# Side-chain replacements in a nanobody against a Neisseriaceae phage associated protein

The target, a phage associated protein from Neisseriaceae: MHTFDLTWGLPHNGRTCRRAVLRPLTIGGELAAIAEIDELPPLADDAAASAQTERGVRETLIYWSHQISIEGVPPDVLTADYLMDNLVSEDYKQILGEMAILVKKSTAASDGHAPDETAAQAETGA

The starting nanobody, numbered sequentially along its chain: QVQLQESGGGLVQAGGSLRLSCTASGRTFRPNLMGWFRQAPGKEREFVATVGRFVDFTDYADSVKGRFTISRDNAKNTVYLQMNSLKPEDTAVYYCAASNLIVGLYSGKKVYWGQGTQVTVSS

Predicted complex (target, then binder):
């Protein structure tokens, strides 16, 4: 669990809410995010670069909606659309940095694992 | 289909410089995060650097801060790693990596990988 204050914050009920809590994504949250992404309209093969950027940001915000809490913002309000409309780019950059810190702390705490050569490589295919 | 193609590796003497390039290709593939990992013989693959497309976000492993600079050309869908003041300890296969997920990128999971390019730094 990782806590910090957003620089600009998010609006709810006439207040600016800044206190953020980052948690590791649960299996349930990951499956929900995958399902939400699957429902997005597919991008055309010739989609503009701006549409591609928006899609990448939207996918990121979908995942974040399942692992970020904001003090004063109900969980059912804190959706990808809410974040798209209200999260300024400076705060988006801040969350990237705080997520990186969270992952590095988690990785360092578990670094006693020493995988063999076969297990150490991750491969992706298209 | 998504592909990452690295170039720019080679042999260089300690103190020298190299510039690695990686171009992402495939239909509508423009990952929000691109970066570099490296793997030395007998070691696990480790994070080197990442750069964001949407926001001006960069991050580096402590071992390369101040010596390596990551940058990107969004029009060419290409990421660059400028490696200066190279040390024998930098010898490794360098892998381009791409993801839309910051957590995935650092963990090496849910990441698209390139084929790798060898960097050898002689003393």
């Amino acid at each position: 669990m990782h806590t910090f204050d957003l620089t600009w914050g998010l609006p709810h009920n006439g207040r600016t809410c800044r206190r953020a809590v980052l948690r590791p994504l649960t299996i349930g949250g990951e499956l929900a995010a995958i399902a939400e992404i699957d429902e997005l309209p597919p991008l055309a093969d010739d989609a503009a670069a701006s549409a591609q950027t928006e899609r990448g940001v939207r996918e990121t915000l979908i995942y974040w909606s399942h692992q970020i809490s904001i003090e004063g913002v109900p969980p059912d309000v804190l959706t990808a659309d809410y974040l798209m409309d209200n999260l300024v780019s400076e705060d988006y950059k801040q969350i990237l940095g705080e997520m990186a810190i969270l992952v590095k702390k988690s990785t360092a705490a578990s670094d006693g694992h020493a995988p063999d050569e076969t297990a150490a490589q991750a491969e992706t295919g298209a | 289909q998504v592909q990452l193609q690295e170039s720019g590796g080679g042999l260089v003497q300690a103190g020298g410089s190299l510039r690695l390039s990686c171009t992402a290709s495939g239909r509508t593939f423009r990952p929000n995060l691109m970066g570099w990992f490296r793997q030395a013989p007998g070691k696990e693959r480790e994070f080197v650097a990442t750069v964001g497309r949407f926001v001006d976000f960069t991050d580096y492993a402590d071992s390369v801060k101040g010596r390596f600079t990551i940058s990107r050309d969004n029009a060419k869908n290409t990421v660059y790693l400028q490696m200066n003041s190279l040390k024998p300890e930098d010898t490794a296969v360098y892998y381009c990596a791409a993801s839309n997920l910051i957590v995935g990128l650092y963990s090496g999971k849910k990441v698209y990988w390139g084929q790798g390019t060898q960097v050898t730094v002689s003393s």

Every structure and effect described here is computed rather than measured.

## Round 1: Phe57Trp, Asn100Pro

The binder's Phe57, in CDR2, rests on target Leu96. Its Asn100, in CDR3, touches target Gly56 and hydrogen-bonds to Glu59 and Thr60. For this binder, the two replacements are predicted to hinder binding severely. No reliable pose emerges. Proline may distort the loop, or tryptophan may be too large.

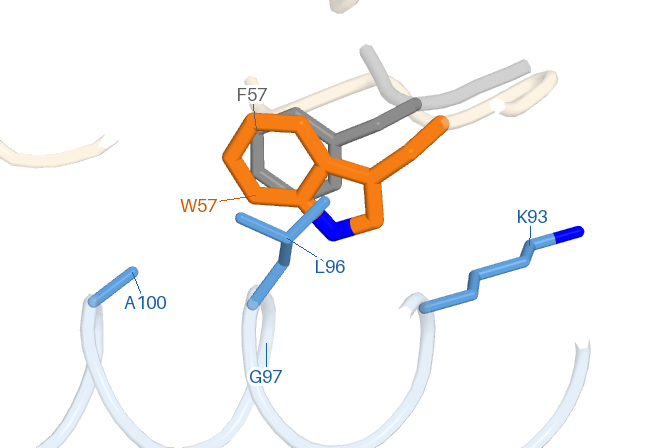
Phe57Trp near target Leu96 and Ala100, with the old side chain gray, the new one orange and target residues blue. Each close-up shows one of several predicted models, with close polar atoms joined by dashes; the text counts only contacts that most of the models share.

## Round 2: Arg53Lys, Gly108Leu, Val111Ile, Tyr112Lys

Binder Arg53, in CDR2, hydrogen-bonds to target Thr53. In CDR3, Gly108 grazes the target, while Val111 and Tyr112 make no lasting contact. This variant is predicted to bind worse. Its placement is uncertain. Lysine keeps arginine's charge but may miss its hydrogen bond, though any of the four changes could be responsible.

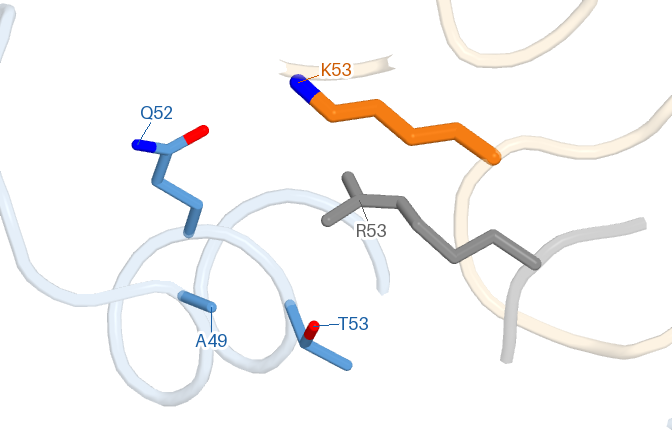
Arg53Lys beside target Gln52 and Thr53.

## Round 3: Asn32Ala, Arg53Gly, Val55Tyr, Tyr112Met

The binder's Asn32, in CDR1, hydrogen-bonds to the backbone of target Gly56, and Arg53 to target Thr53. Its Val55, in CDR2, lies against target Tyr92 and Lys93, while Tyr112 stays clear. With these replacements, the modelled complex seems more loosely bound. The pose is unresolved, perhaps because two hydrogen-bonding side chains disappear together.

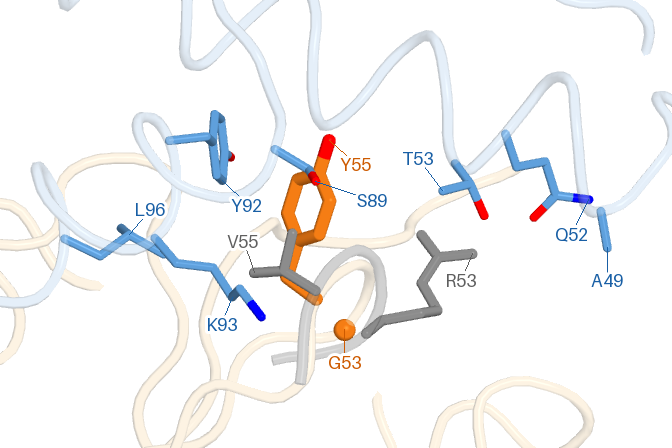
Val55Tyr and Arg53Gly, with target Thr53, Tyr92 and Lys93.

## Round 4: Arg30Val, Asn32Asp, Leu101Phe, Tyr106Asp

In CDR1, Arg30 touches target Ala49 and Gln52, and Asn32 meets target Gly56. In CDR3, Leu101 contacts target Tyr63, and Tyr106 covers target Ala100, Val103 and Lys104. The set is predicted to hinder binding.

The nanobody docks differently. Its Asp32 reaches target Tyr92 and Leu96, Phe101 retains target Tyr63, and Val30 and Asp106 lose contact. A small, charged aspartate is probably a poor substitute for a ring on a largely nonpolar patch.

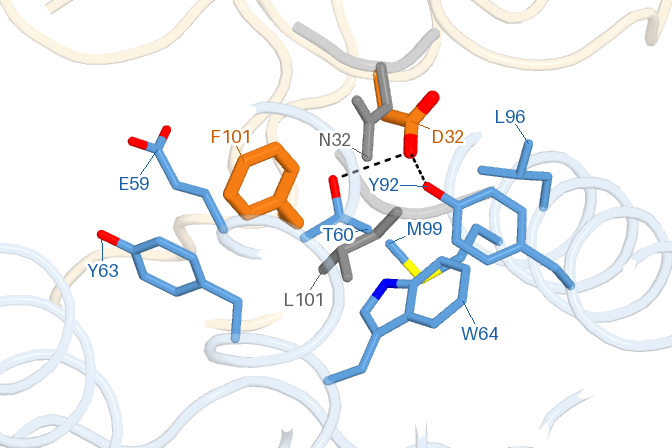
Asn32Asp and Leu101Phe near target Tyr63, Tyr92 and Leu96, with the old binder laid onto the new pose.

## Round 5: Arg27Glu, Asp59Gly, Leu101Phe, Ile102Arg

Binder Arg27, in CDR1, brushes target Asp45, and Asp59, in CDR2, forms a salt bridge with target Lys104. In CDR3, Leu101 meets target Tyr63, and Ile102 sits against target Leu96 and Met99. The variant is predicted to bind far worse. It has no dependable pose, plausibly because it removes a salt bridge and puts a charge against hydrophobic residues.

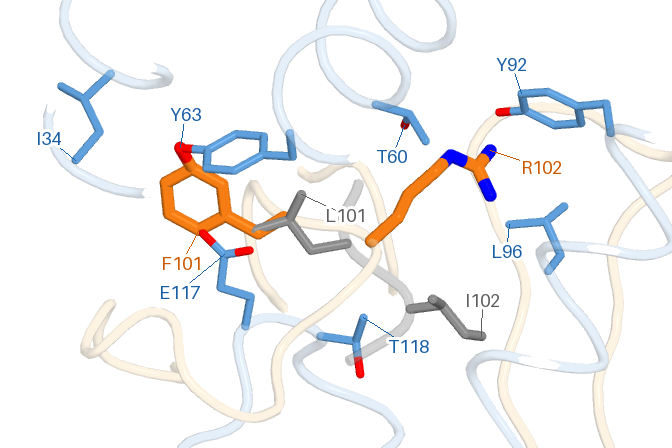
Leu101Phe and Ile102Arg near target Tyr63 and Leu96.

## Round 6: Thr28Ile, Phe57Thr, Asp59Phe, Val111Ile

The binder's Thr28, in CDR1, touches target Asp45. Its Phe57 and Asp59 engage target Leu96 and Lys104, respectively, and Val111 has no steady partner. With these changes, the modelled complex seems much more loosely bound. No clear arrangement forms. Threonine likely covers the leucine poorly, and phenylalanine cannot form a salt bridge.

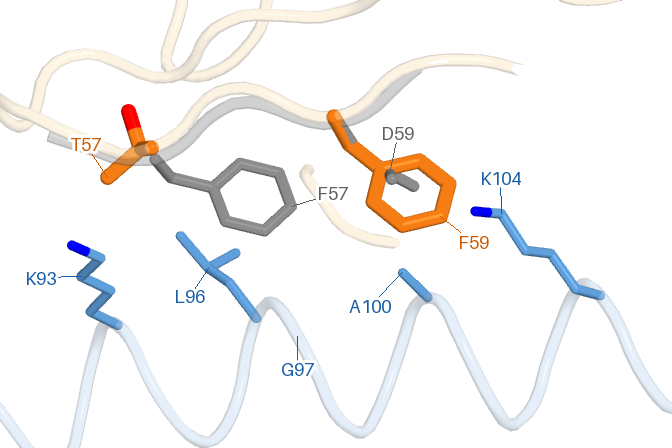
Asp59Phe and Phe57Thr near target Leu96 and Lys104, with the variant laid onto the earlier pose.

## Round 7: Phe54Asn, Ile102Leu

Binder Phe54, in CDR2, nestles among target Thr53, Val57, Ser89 and Tyr92, while binder Ile102 contacts target Leu96 and Met99. The pair is predicted to hinder binding greatly. The model cannot place the variant with confidence. A small polar amide probably leaves the ring's site underfilled, although leucine may also contribute.

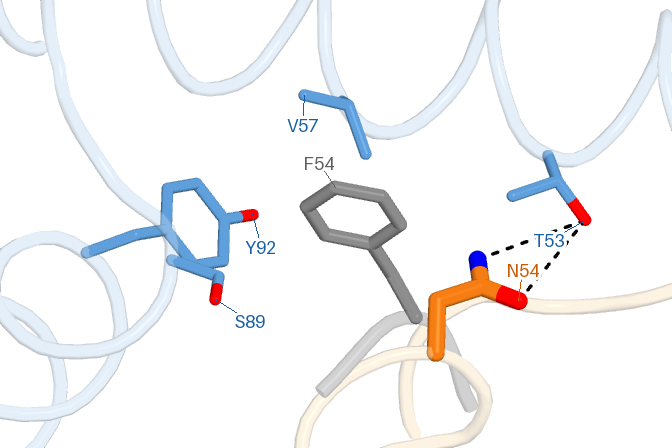
Phe54Asn among target Thr53, Val57, Ser89 and Tyr92.

## Round 8: Gly104Asp

The binder's Gly104, in CDR3, makes no steady contact with the target. The Gly104Asp variant is predicted to bind better and becomes the current lead.

The aspartate also finds no partner, but the pose shifts and binder Asn32 gains a hydrogen bond to target Thr60. The benefit appears indirect: replacing a flexible glycine may favor a useful loop shape.

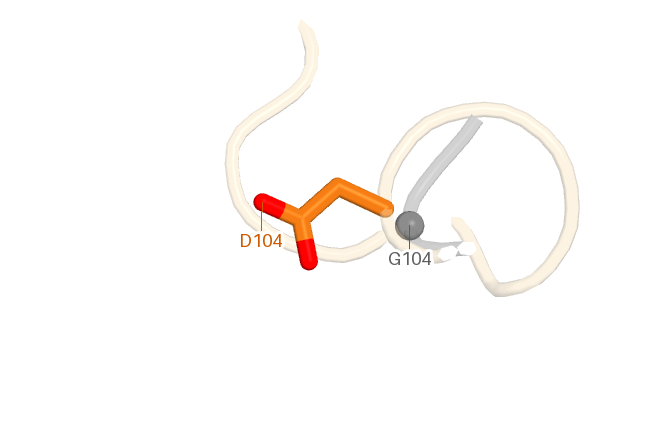
Gly104Asp, with no target residue close enough to be drawn.

## Round 9: Arg27Leu, Phe54Leu, Val55Ile, Ser107Asn

Binder Arg27 skims target Asp45 and Gln52, and Phe54 fills its site by target Val57. Binder Val55 touches target Ser89, Tyr92 and Lys93, while Ser107, in CDR3, is unengaged. With these replacements, the modelled complex seems more loosely bound.

In a shifted pose, Leu54 keeps target Val57 and Tyr92 but loses Thr53 and Ser89. Binder Ile55 also loses target Ser89, and Leu27 and Asn107 make only glancing contact. Hydrophobicity alone may not replace a broad ring.

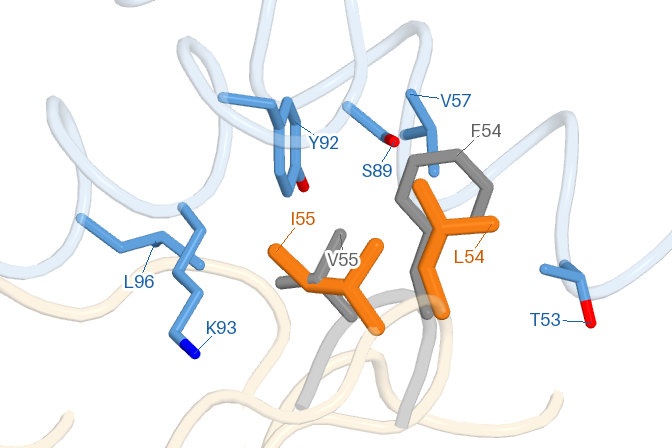
Val55Ile and Phe54Leu beside target Val57, Ser89 and Tyr92.

## Round 10: Pro31Ile, Asn100Ser, Leu101Tyr, Leu105Phe

In the current lead, Asn100 hydrogen-bonds through its backbone to target Thr60, and Leu101 touches target Thr60 and Tyr63. Neither Pro31 in CDR1 nor Leu105 in CDR3 has a steady partner. Together, the replacements are predicted to help binding, and all four are carried forward.

Binder Tyr101 keeps leucine's contacts, reaches target Trp64 and hydrogen-bonds to target Gln67. Binder Ser100 only grazes the target, and Ile31 and Phe105 remain unengaged. As the pose shifts, binder Phe29 gains target Leu43 and Gln52, while Thr28, Arg30 and Asn32 each lose an interaction. Tyrosine's ring and hydroxyl plausibly suit this aromatic and polar site, but their contribution is not isolated.

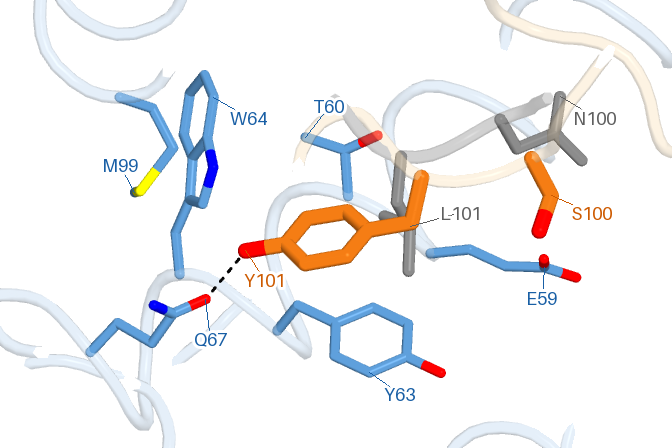
Leu101Tyr and Asn100Ser near target Thr60, Tyr63, Trp64 and Gln67.

## Round 11: Ile102Leu

Binder Ile102 lies against target Leu96 and Met99. The Ile102Leu variant is predicted to bind worse.

Leucine keeps both partners and adds target Ala100. Binder Arg27 and Arg53 also gain interactions, but Asp104 approaches the like-charged target Glu30. The contacts do not clearly explain the loss. That repulsion may matter, or isoleucine's branching near the backbone may support the loop better.

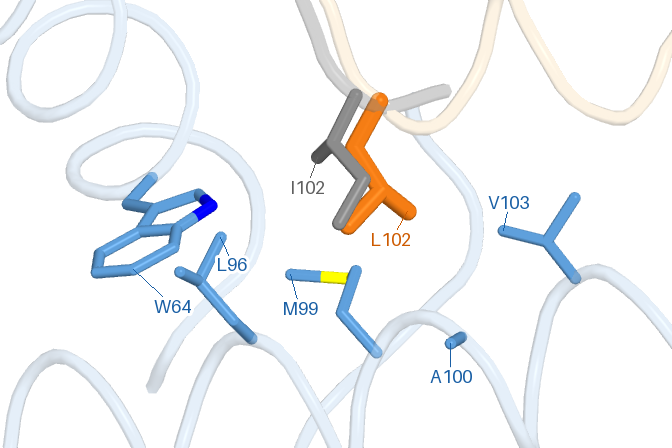
Ile102Leu beside target Leu96, Met99 and Ala100.

## Round 12: Phe54Asn, Tyr106Leu

Binder Phe54 touches target Thr53, Val57, Ser89 and Tyr92, and binder Tyr106 spans target Ala100, Val103 and Lys104. With both replaced, the modelled complex seems far more loosely bound.

The pose shifts, Asn54 retains only target Thr53, and Leu106 no longer reaches target Lys104. Losing two aromatic surfaces at once probably accounts for the large drop.

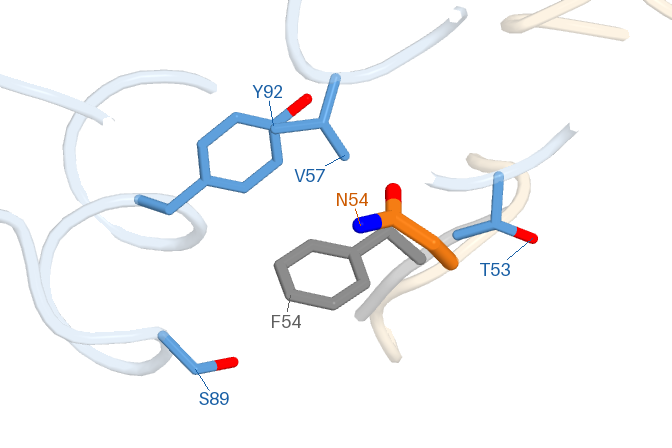
Phe54Asn with target Thr53, Val57, Ser89 and Tyr92.

## Round 13: Ser99Ala, Ser107Arg

In CDR3, Ser99 has no lasting target contact, and Ser107 just brushes target Val103. The two replacements are predicted to help binding, and both enter the current lead.

Binder Ala99 remains unengaged and Arg107 still only brushes target Val103, but Tyr101 now also packs against target Gln67. The loop may settle more favorably, though the contacts cannot show which replacement matters.

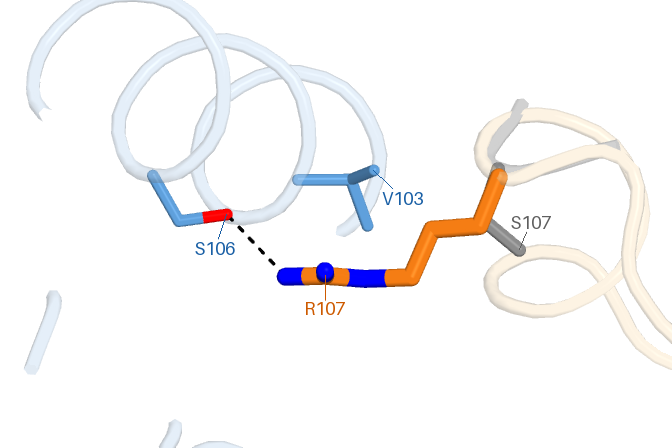
Ser107Arg near target Val103 and Ser106.

## Round 14: Phe54Asn, Ile102Leu

The pair from round 7 is applied to the current lead, where Phe54 still occupies the site by target Val57 and Tyr92, and Ile102 meets target Leu96 and Met99. This variant is predicted to bind worse.

A shifted pose forms, in which Asn54 hydrogen-bonds to target Thr53 but loses the ring's other partners. Binder Leu102 adds target Ala100 and Val55 gains target Leu96, while Tyr101 loses a hydrogen bond to target Trp64. The additions apparently do not repay the losses.

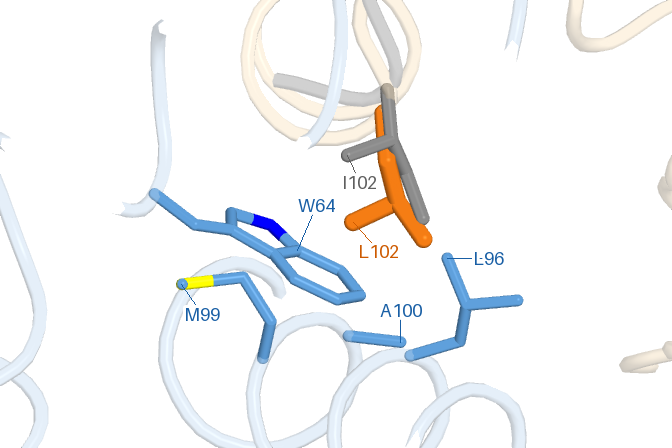
Ile102Leu near target Trp64, Leu96, Met99 and Ala100.

## Round 15: Arg27Trp, Phe57Asp, Tyr101Met, Ile102Tyr

Binder Arg27 grazes target Asp45, and Phe57 and Ile102 both contact target Leu96. Binder Tyr101 rests on target Tyr63 and hydrogen-bonds to Trp64 and Gln67. With these changes, the modelled complex seems much more loosely bound. No trustworthy pose results. Methionine lacks tyrosine's hydroxyl, aspartate is ill suited to a leucine neighbor, and Tyr102 may crowd its site.

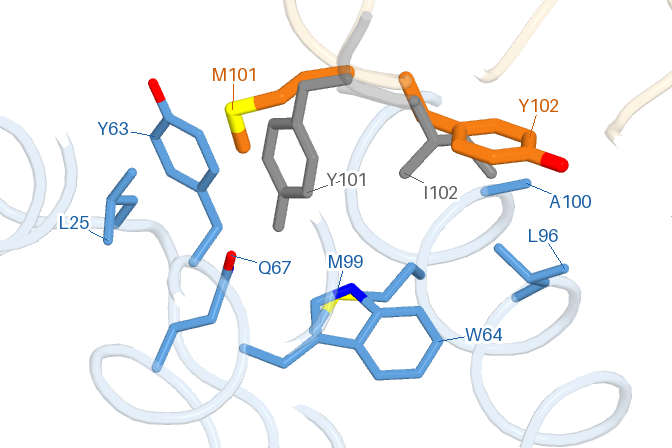
Tyr101Met and Ile102Tyr near target Tyr63, Trp64, Gln67 and Leu96.

## Round 16: Ile102Leu, Val103Ala

In CDR3, Ile102 touches target Leu96 and Met99, and the binder's Val103 touches target Met99 and Val103. The pair is predicted to hinder binding.

Binder Leu102 again adds target Ala100, but Ala103 only skims target Val103. Binder Tyr101 loses target Trp64 and its packing against Gln67. Reshaping these two side chains probably unsettles the neighboring tyrosine.

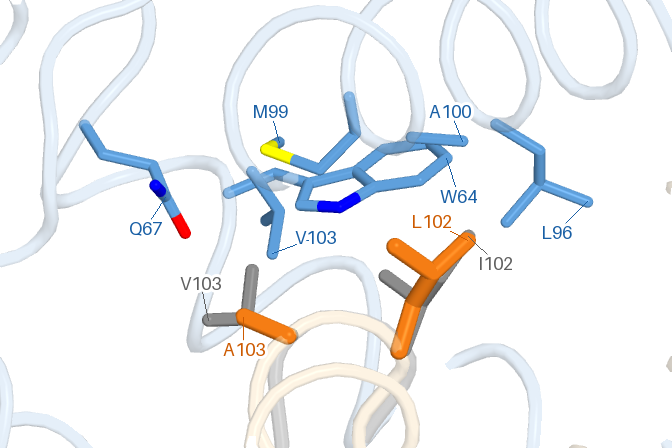
Ile102Leu and Val103Ala near target Trp64, Leu96, Met99 and Val103.

## The final design

The best design comes from round 13: QVQLQESGGGLVQAGGSLRLSCTASGRTFRINLMGWFRQAPGKEREFVATVGRFVDFTDYADSVKGRFTISRDNAKNTVYLQMNSLKPEDTAVYYCAAASYIVDFYRGKKVYWGQGTQVTVSS

It carries Pro31Ile, Ser99Ala, Asn100Ser, Leu101Tyr, Gly104Asp, Leu105Phe and Ser107Arg. It is predicted to bind far better than the starting nanobody, with a confidently modelled interface.

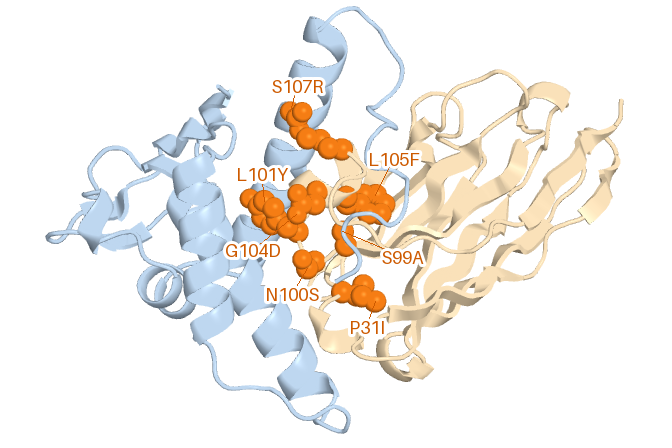
The final complex, with the target pale blue, the binder pale orange and the changed side chains as orange spheres.

## What this target wants from a binder

The predictions favor aromatic and branched side chains against the target's helices. In CDR2, these are Phe54 by target Val57 and Tyr92, Val55 by target Lys93, and Phe57 on target Leu96. In CDR3, they are Ile102 and Val103 against target Met99, and Tyr106 over target Ala100 through Lys104. Binder position 101 appears to suit tyrosine, which packs on target Tyr63 and hydrogen-bonds to Trp64 and Gln67.

Polar partners complete the modelled interface. Binder Asn32 and Arg53 supply hydrogen bonds, Asp59 pairs with target Lys104, Arg30 with target Glu59, and Lys110 with target Glu30. Aspartate is favored over glycine at binder position 104, apparently indirectly, despite lying near that same glutamate.

The predictions argue against shrinking the aromatic residues, putting charges on the hydrophobic patch or removing the Asp59 salt bridge, although these changes were only tested in combination. Ile102Leu is unfavorable even alone, so a conservative replacement that adds a contact can still weaken predicted binding.